# Designing a minibinder against a universal stress protein

The target is a universal stress protein, or possibly one domain of it. Its site combines a strand near the C-terminus, the face of a neighbouring helix and residues at both ends of the chain.

Target sequence: MFKKILIPTDGSTLSAQAANKGVSFARQIGAEVVALHVTQPFAATVGFDGMAAAYAITDEDYEKNASLQSQKYLQAVLDRAETAGVKATSRSISNFNVADAVATAALEEGCDLIFIGSHGRSGLSRLLLGSVTAKVLNLAPCAVLVYRVKDAT

Starting binder, 64 residues: MSKFLVIIKIEIFDDYIIPTLYVKDLNSGESFTFIKEAPKEEMPERLKMIFKLKDILIRLLEEN

Modelled complex:
């Protein structure tokens, strides 16, 4: 069915729940997983409110903390995959455009499926997707499977 | 008892198709949406895959 599944994560609780479903899916079909995290470049944070300058944050300190946080999120997915007996690798990408990074990573890693969690929010249509997920659907070089985690209503 | 909503939509164009599978657990509100563009001549193979995928997704929703 599918052989290699890209699973993006943003470190949120909902993203972690979605990644667990993605790993379970991979197990059932005998696929391997590539976990992906997309970080924001430091330049994206410099002018947002001046707080970075107020805390005397350097480019080097920001990149170190971003790298450590990214590794933590990816390791959580890798740990879940190991417990399930699913072969998994991880990748971290710094990119301002999350959907573009997801689509590019799927192509570069040879994934034949992108597995994305999305919010099932009240007031959205049944076909609704988050803006990143909608852009991934337009850009994807392969099949896309979207999982919606239950929210209130 | 668990209830599921399953929708299979196939958009057909000159040279390609866009099949969509939607599966929702009506008890939990969790759902899956699958989309893959394919060449039109691959429609029989894609339909077989979609029915197999439907069964896998229902099992995953039942695991909660």
């Amino acid at each position: 069915m599918f052989k290699k599944i890209l699973i993006p994560t943003d470190g949120s609780t909902l993203s972690a729940q979605a990644a667990n479903k993605g790993v379970s899916f991979a197990r059932q079909i005998g696929a391997e997983v590539v976990a992906l995290h997309v970080t924001q470049p430091f330049a994206a944070t410099v002018g947002f409110d001046g707080m970075a300058a107020a805390y005397a944050i350097t480019d080097e300190d920001y990149e170190k903390n971003a790298s450590l946080q990214s590794q933590k999120y990816l390791q959580a997915v890798l740990d879940r995959a190991e417990t399930a007996g699913v072969k998994a690798t991880s990748r971290s990408i710094s990119n301002f455009n999350v959907a573009d990074a997801v689509a590019t990573a799927a192509l570069e890693e040879g994934c034949d499926l992108i597995f994305i969690g999305s919010h099932g929010r009240s007031g959205l249509s049944r076909l609704l997707l988050g803006s990143v997920t909608a852009k991934v659907l337009n850009l994807a070089p392969c099949a896309v499977l979207v999982y919606r985690v239950k929210d209130a209503t | 008892m668990s209830k599921f909503l399953v929708i299979i939509k196939i958009e057909i164009f000159d040279d390609y198709i866009i099949p969509t599978l939607y599966v929702k657990d009506l008890n939990s509100g969790e759902s899956f949406t699958f989309i893959k563009e394919a060449p039109k001549e691959e429609m029989p193979e894609r339909l077989k895959m979609i029915f197999k995928l439907k069964d896998i997704l229902i099992r995953l929703l039942e695991e909660n």

The binder's third strand pairs with the target's strand from Val144 to Arg148, while its helix lies against target Met1, Phe25 and Gln28. Every structure and binding outcome here is computed, and none comes from measurement. Each step mutates the working design, the best binder so far, and is compared with it.

Step 1. The mutations are p.Phe34Trp/p.Leu60Tyr. Binder Phe34 rests on target Phe2, Ala143 and Leu145, while binder Leu60 meets target Lys21, Ser24, Phe25 and Gln28. Following these changes, the target is predicted to be bound far worse than by the working design. No reliable pose emerges. Either larger ring may crowd the interface.

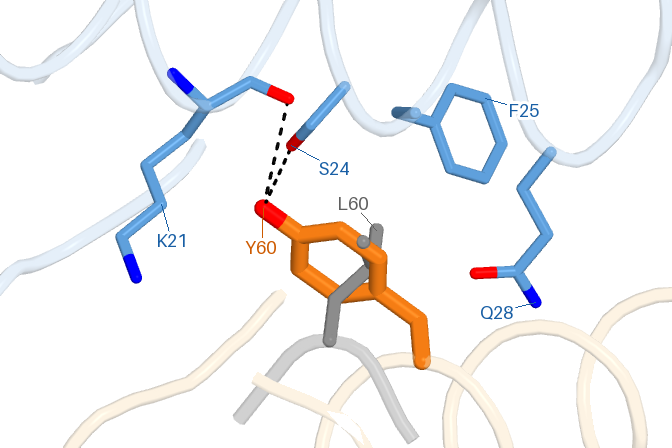
The p.Leu60Tyr site with target Lys21, Ser24, Phe25 and Gln28, showing the old side chain in gray, the new in orange and target residues in blue. Dashes in these pictures mark polar contacts in a single prediction; the description keeps to bonds found in a majority of the models.

Step 2. In p.Pro19Val, the original proline sits in the binder's second strand, without lasting target contact. The predicted effect is that binding gets stronger, and this becomes the working design. Valine makes no lasting contact either. It may steady the binder's sheet, since it favors strands and supplies the backbone NH that proline lacks.

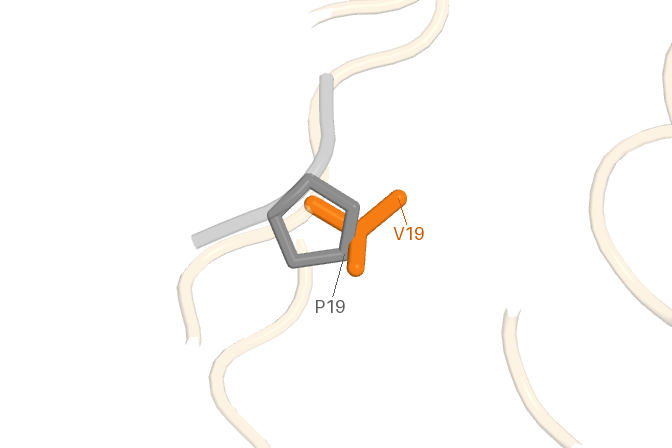
The p.Pro19Val site, with no target residue near enough to draw.

Step 3. Next, p.Leu57Met replaces a helix leucine lying against target Phe25 and Leu145. Incorporating it is predicted to reduce affinity, so leucine stays. Methionine only grazes target Leu145. Binder Leu53 gains target Phe2, but binder Met49 loses target Met1. Branched leucine probably fills this space better than a flexible, unbranched chain.

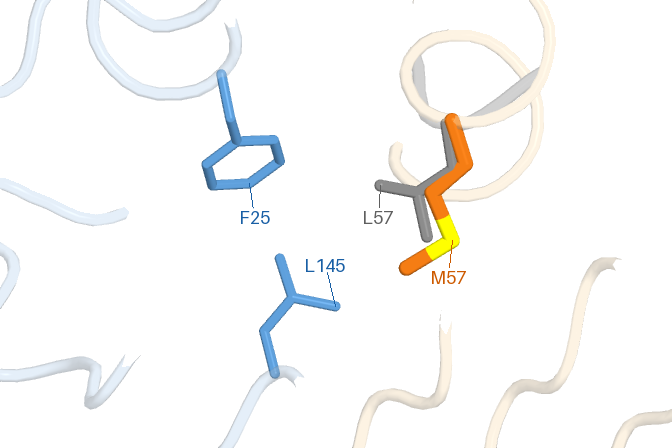
The p.Leu57Met site with target Phe25 and Leu145.

Step 4. In p.Tyr22Ser/p.Thr33Ile, the second-strand tyrosine has no stable target contact, and the threonine forms a backbone hydrogen bond with target Val146. Against the working design, this variant wins on predicted affinity and replaces it. Ser22 stays off the interface and Ile33 keeps the bond. Binder Ser28 and Glu30 gain contact with target Lys150 and Val149, respectively. The strand may sit better, though neither mutation can be credited alone.

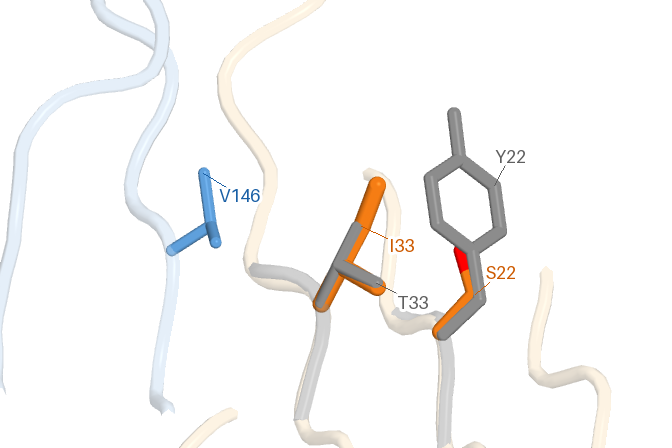
The p.Tyr22Ser/p.Thr33Ile sites with target Val146.

Step 5. With p.Ser28Thr, the change falls on a loop serine that touches target Lys150 and bonds to the backbone of target Asp151. The target is expected to be bound about as well as before, and serine is retained. Threonine preserves both interactions, and binder Asn64 gains a hydrogen bond to target Lys21. The extra methyl group apparently adds little.

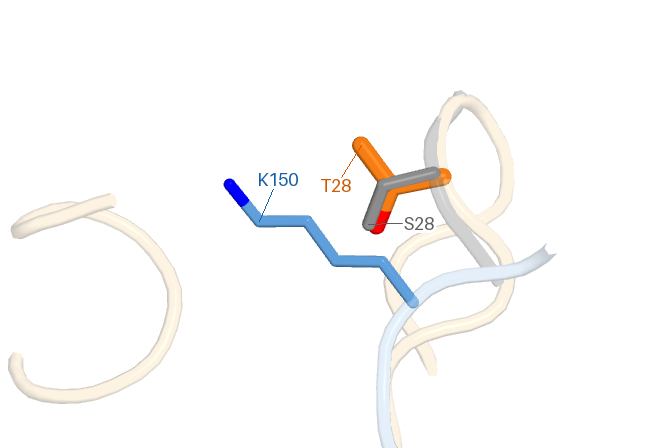
The p.Ser28Thr site with target Lys150.

Step 6. Now p.Phe34Met removes the ring that rests on target Phe2, Ala143 and Leu145. The predicted effect is that binding gets weaker, so phenylalanine stays. Methionine holds only target Leu145, while binder Ile35 loses target Leu137 and binder Ile56 loses target Met1. A flat ring seems to span this hydrophobic patch better.

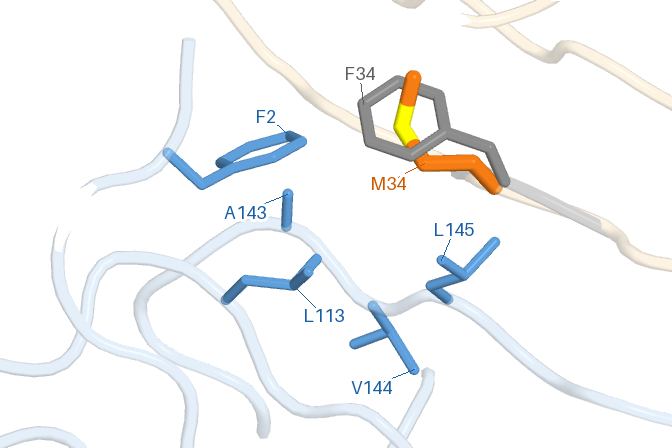
The p.Phe34Met site with target Phe2, Leu113, Ala143, Val144 and Leu145.

Step 7. In p.Gly29His/p.Leu53Trp, the strand glycine brushes target Arg148, Val149 and Asp151, and the helix leucine contacts target Met1 and Phe25. Incorporating both is predicted to reduce affinity sharply, and they are dropped. His29 hydrogen-bonds to target Asp151 and Trp53 adds target Phe2 and Ile29, yet binder Met49 and Ile56 lose target Met1. Tryptophan may displace its neighbours, or the strand may need glycine's flexibility.

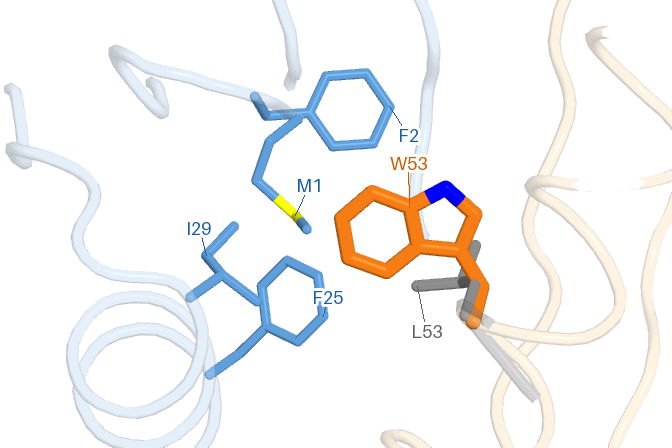
The p.Leu53Trp site with target Met1, Phe2, Phe25 and Ile29.

Step 8. The mutation p.Lys52Glu reverses the charge of a helix residue that hardly reaches target Met1. Against the working design, the variant roughly ties on predicted affinity and is not adopted. Glutamate is equally peripheral, which probably explains why the charge matters little.

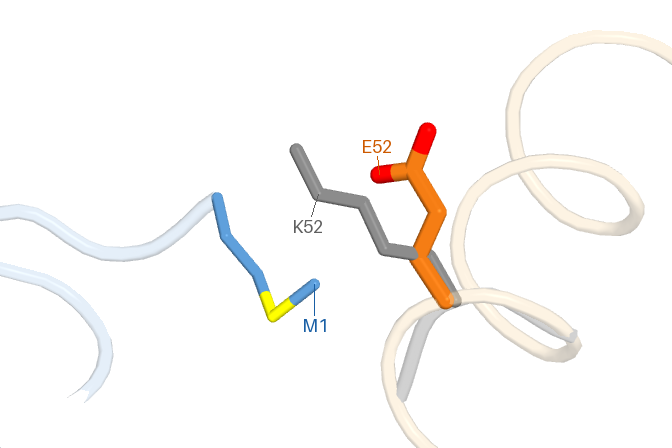
The p.Lys52Glu site with target Met1.

Step 9. In p.Ile35Val/p.Lys36Glu, both residues lie in the pairing strand. The isoleucine touches target Leu137 and bonds to the backbone of target Val144, and the lysine rests on target Ala143. Following these mutations, the target is predicted to be bound better, and both join the working design. Val35 and Glu36 keep the same partners, so the contacts do not explain the gain or show which mutation supplies it.

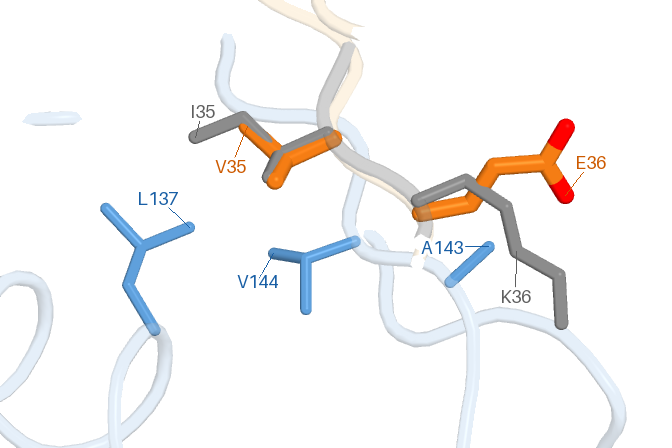
The p.Ile35Val/p.Lys36Glu sites with target Leu137, Ala143 and Val144.

Step 10. The pair p.Gly29Lys/p.Glu30Lys changes the glycine beside target Arg148 and its neighbouring glutamate. That glutamate forms a salt bridge with target Lys21, hydrogen-bonds to target Tyr147 and touches target Val149 and Lys150. The expected effect is that binding weakens, and neither mutation is kept. Lys29 grazes target Arg148, Lys30 merely leans on target Tyr147, and binder Ser28 loses its contacts. Added positive charge plausibly suits this basic patch poorly.

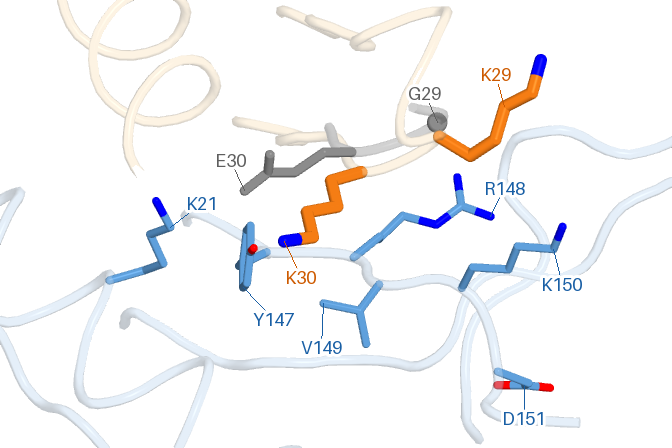
The p.Gly29Lys/p.Glu30Lys sites with target Lys21 and Tyr147 through Asp151.

Step 11. In p.Ser28Thr/p.Ile50Val, the serine again meets target Lys150 and Asp151, while the helix isoleucine has no regular target partner. Incorporating both is expected to leave affinity about unchanged, so the working design stands. Thr28 keeps serine's contacts and Val50 stays off the interface, although binder Phe34 loses target Leu145. Both conservative swaps appear tolerated.

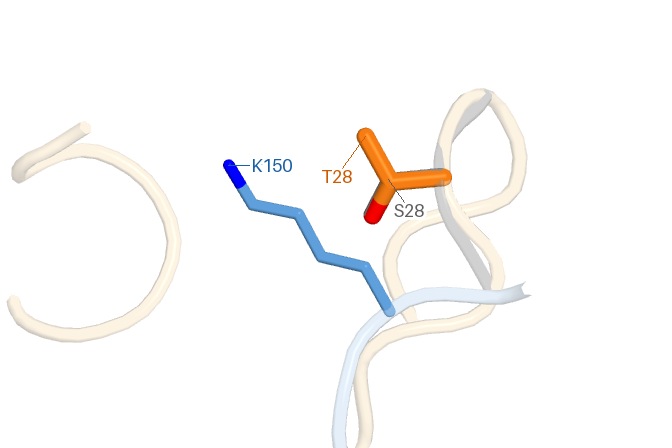
The p.Ser28Thr site with target Lys150.

Step 12. The pair p.Glu30Arg/p.Phe32Glu replaces the salt-bridging glutamate and a strand phenylalanine lying on target Lys21, Phe115, Leu145 and Tyr147. Against the working design, this variant loses heavily on predicted affinity and is discarded. Arg30 still hydrogen-bonds to target Tyr147 but brings positive charge near target Lys21. Glu32 retains only target Tyr147, and binder Leu60 gains target Phe115. Repulsion and lost hydrophobic packing could both contribute.

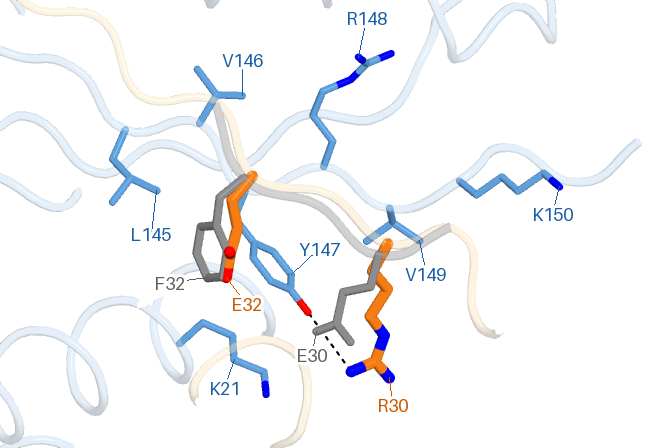
The p.Glu30Arg/p.Phe32Glu sites with target Lys21 and Leu145 through Lys150.

Step 13. In p.Glu30Thr/p.Phe34Arg, the glutamate pairs with target Lys21, and the phenylalanine covers target Phe2, Leu113, Ala143 and Leu145. The target is predicted to be bound far worse after these mutations, which are set aside. No dependable pose is found. Threonine cannot form the salt bridge, and arginine would put charge into a hydrophobic patch, so either could be responsible.

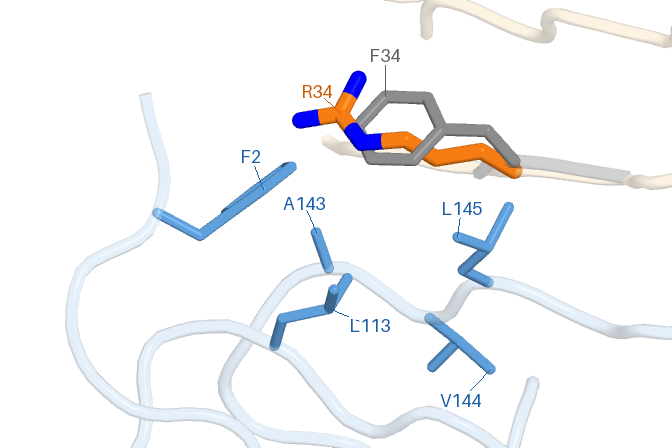
The p.Phe34Arg site with target Phe2, Leu113, Ala143, Val144 and Leu145.

Step 14. With p.Leu53Phe/p.Arg59Tyr, both changes are helical. The leucine contacts target Met1 and Phe25, and the arginine just reaches target Gln28. The predicted effect is weaker binding, so both originals remain. Phe53 adds target Phe2 and Tyr59 settles against target Gln28, but binder Ile56 loses target Met1 and binder Glu30 loses target Val149. As in step 7, a ring at 53 may crowd the helix, though it is never tested alone.

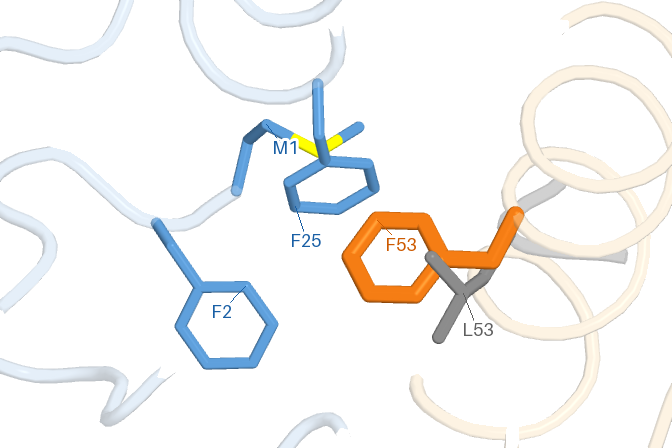
The p.Leu53Phe site with target Met1, Phe2 and Phe25.

Step 15. In p.Phe32Pro/p.Leu60Gln, the phenylalanine lies on target Lys21, Phe115, Leu145 and Tyr147, and the leucine against the target helix around Phe25. Incorporating both is predicted to reduce affinity greatly, and neither is carried forward. Pro32 touches only target Tyr147. Gln60 keeps target Phe25 and bonds to the backbone of target Lys21, but loses target Ser24 and Gln28. Proline probably distorts the strand, while glutamine offers less hydrophobic surface.

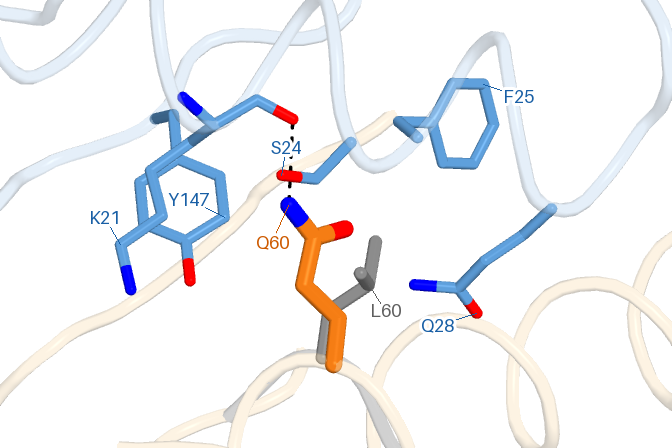
The p.Leu60Gln site with target Lys21, Ser24, Phe25, Gln28 and Tyr147.

Step 16. The pair p.Ile33Met/p.Arg59Ile changes the isoleucine bonded to the backbone of target Val146 and the arginine grazing target Gln28. Against the working design, the variant loses badly on predicted affinity and is not kept. Met33 has no lasting target contact. Ile59 now touches target Phe2 and Leu145 and pairs with the backbone of target Val144 and Val146. This suggests a rearranged pose in which the original strand pairing is displaced.

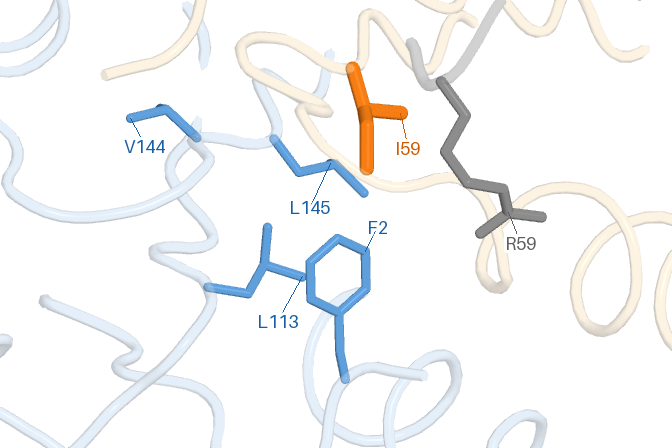
The p.Arg59Ile site with target Phe2, Leu113, Val144 and Leu145, with the old binder overlaid on the new pose.

The best design overall comes from step 9 and carries p.Pro19Val/p.Tyr22Ser/p.Thr33Ile/p.Ile35Val/p.Lys36Glu. It is predicted to bind far better than the start, and its interface is modelled with confidence.

Final binder: MSKFLVIIKIEIFDDYIIVTLSVKDLNSGESFIFVEEAPKEEMPERLKMIFKLKDILIRLLEEN

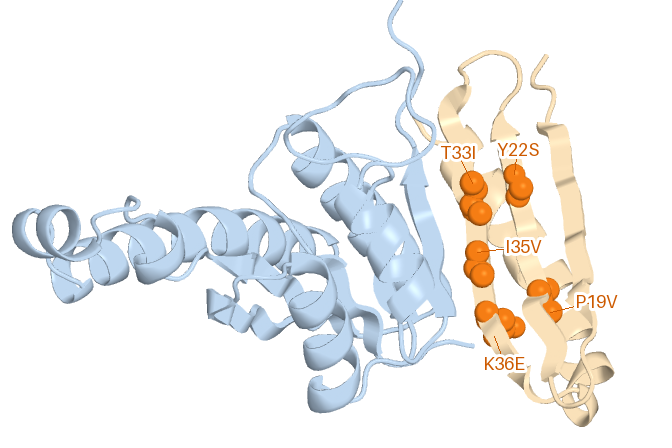
The whole final complex, with the target pale blue, the binder pale orange and side chains that differ from the start as orange spheres.

The predictions favor a binder strand whose residues 31, 33 and 35 pair with the backbone of target Arg148, Val146 and Val144. The best design has β-branched residues at 33 and 35, and valine in place of proline at 19 in the adjacent strand. Phenylalanines at binder 32 and 34 cover the hydrophobic surface around target Leu145, and glutamate at 30 complements target Lys21. On the binder's helix, leucines at 53, 57 and 60, together with Ile56, pack around target Phe25. Binder positions 28, 50 and 52 tolerate the swaps tried.

The predictions disfavor methionine at binder 34 or 57. With less certainty, because these mutations come in pairs, they also disfavor positive charge at 30, charge or proline in place of the phenylalanines, larger rings at 34, aromatics at 53 or 60, and glutamine at 60.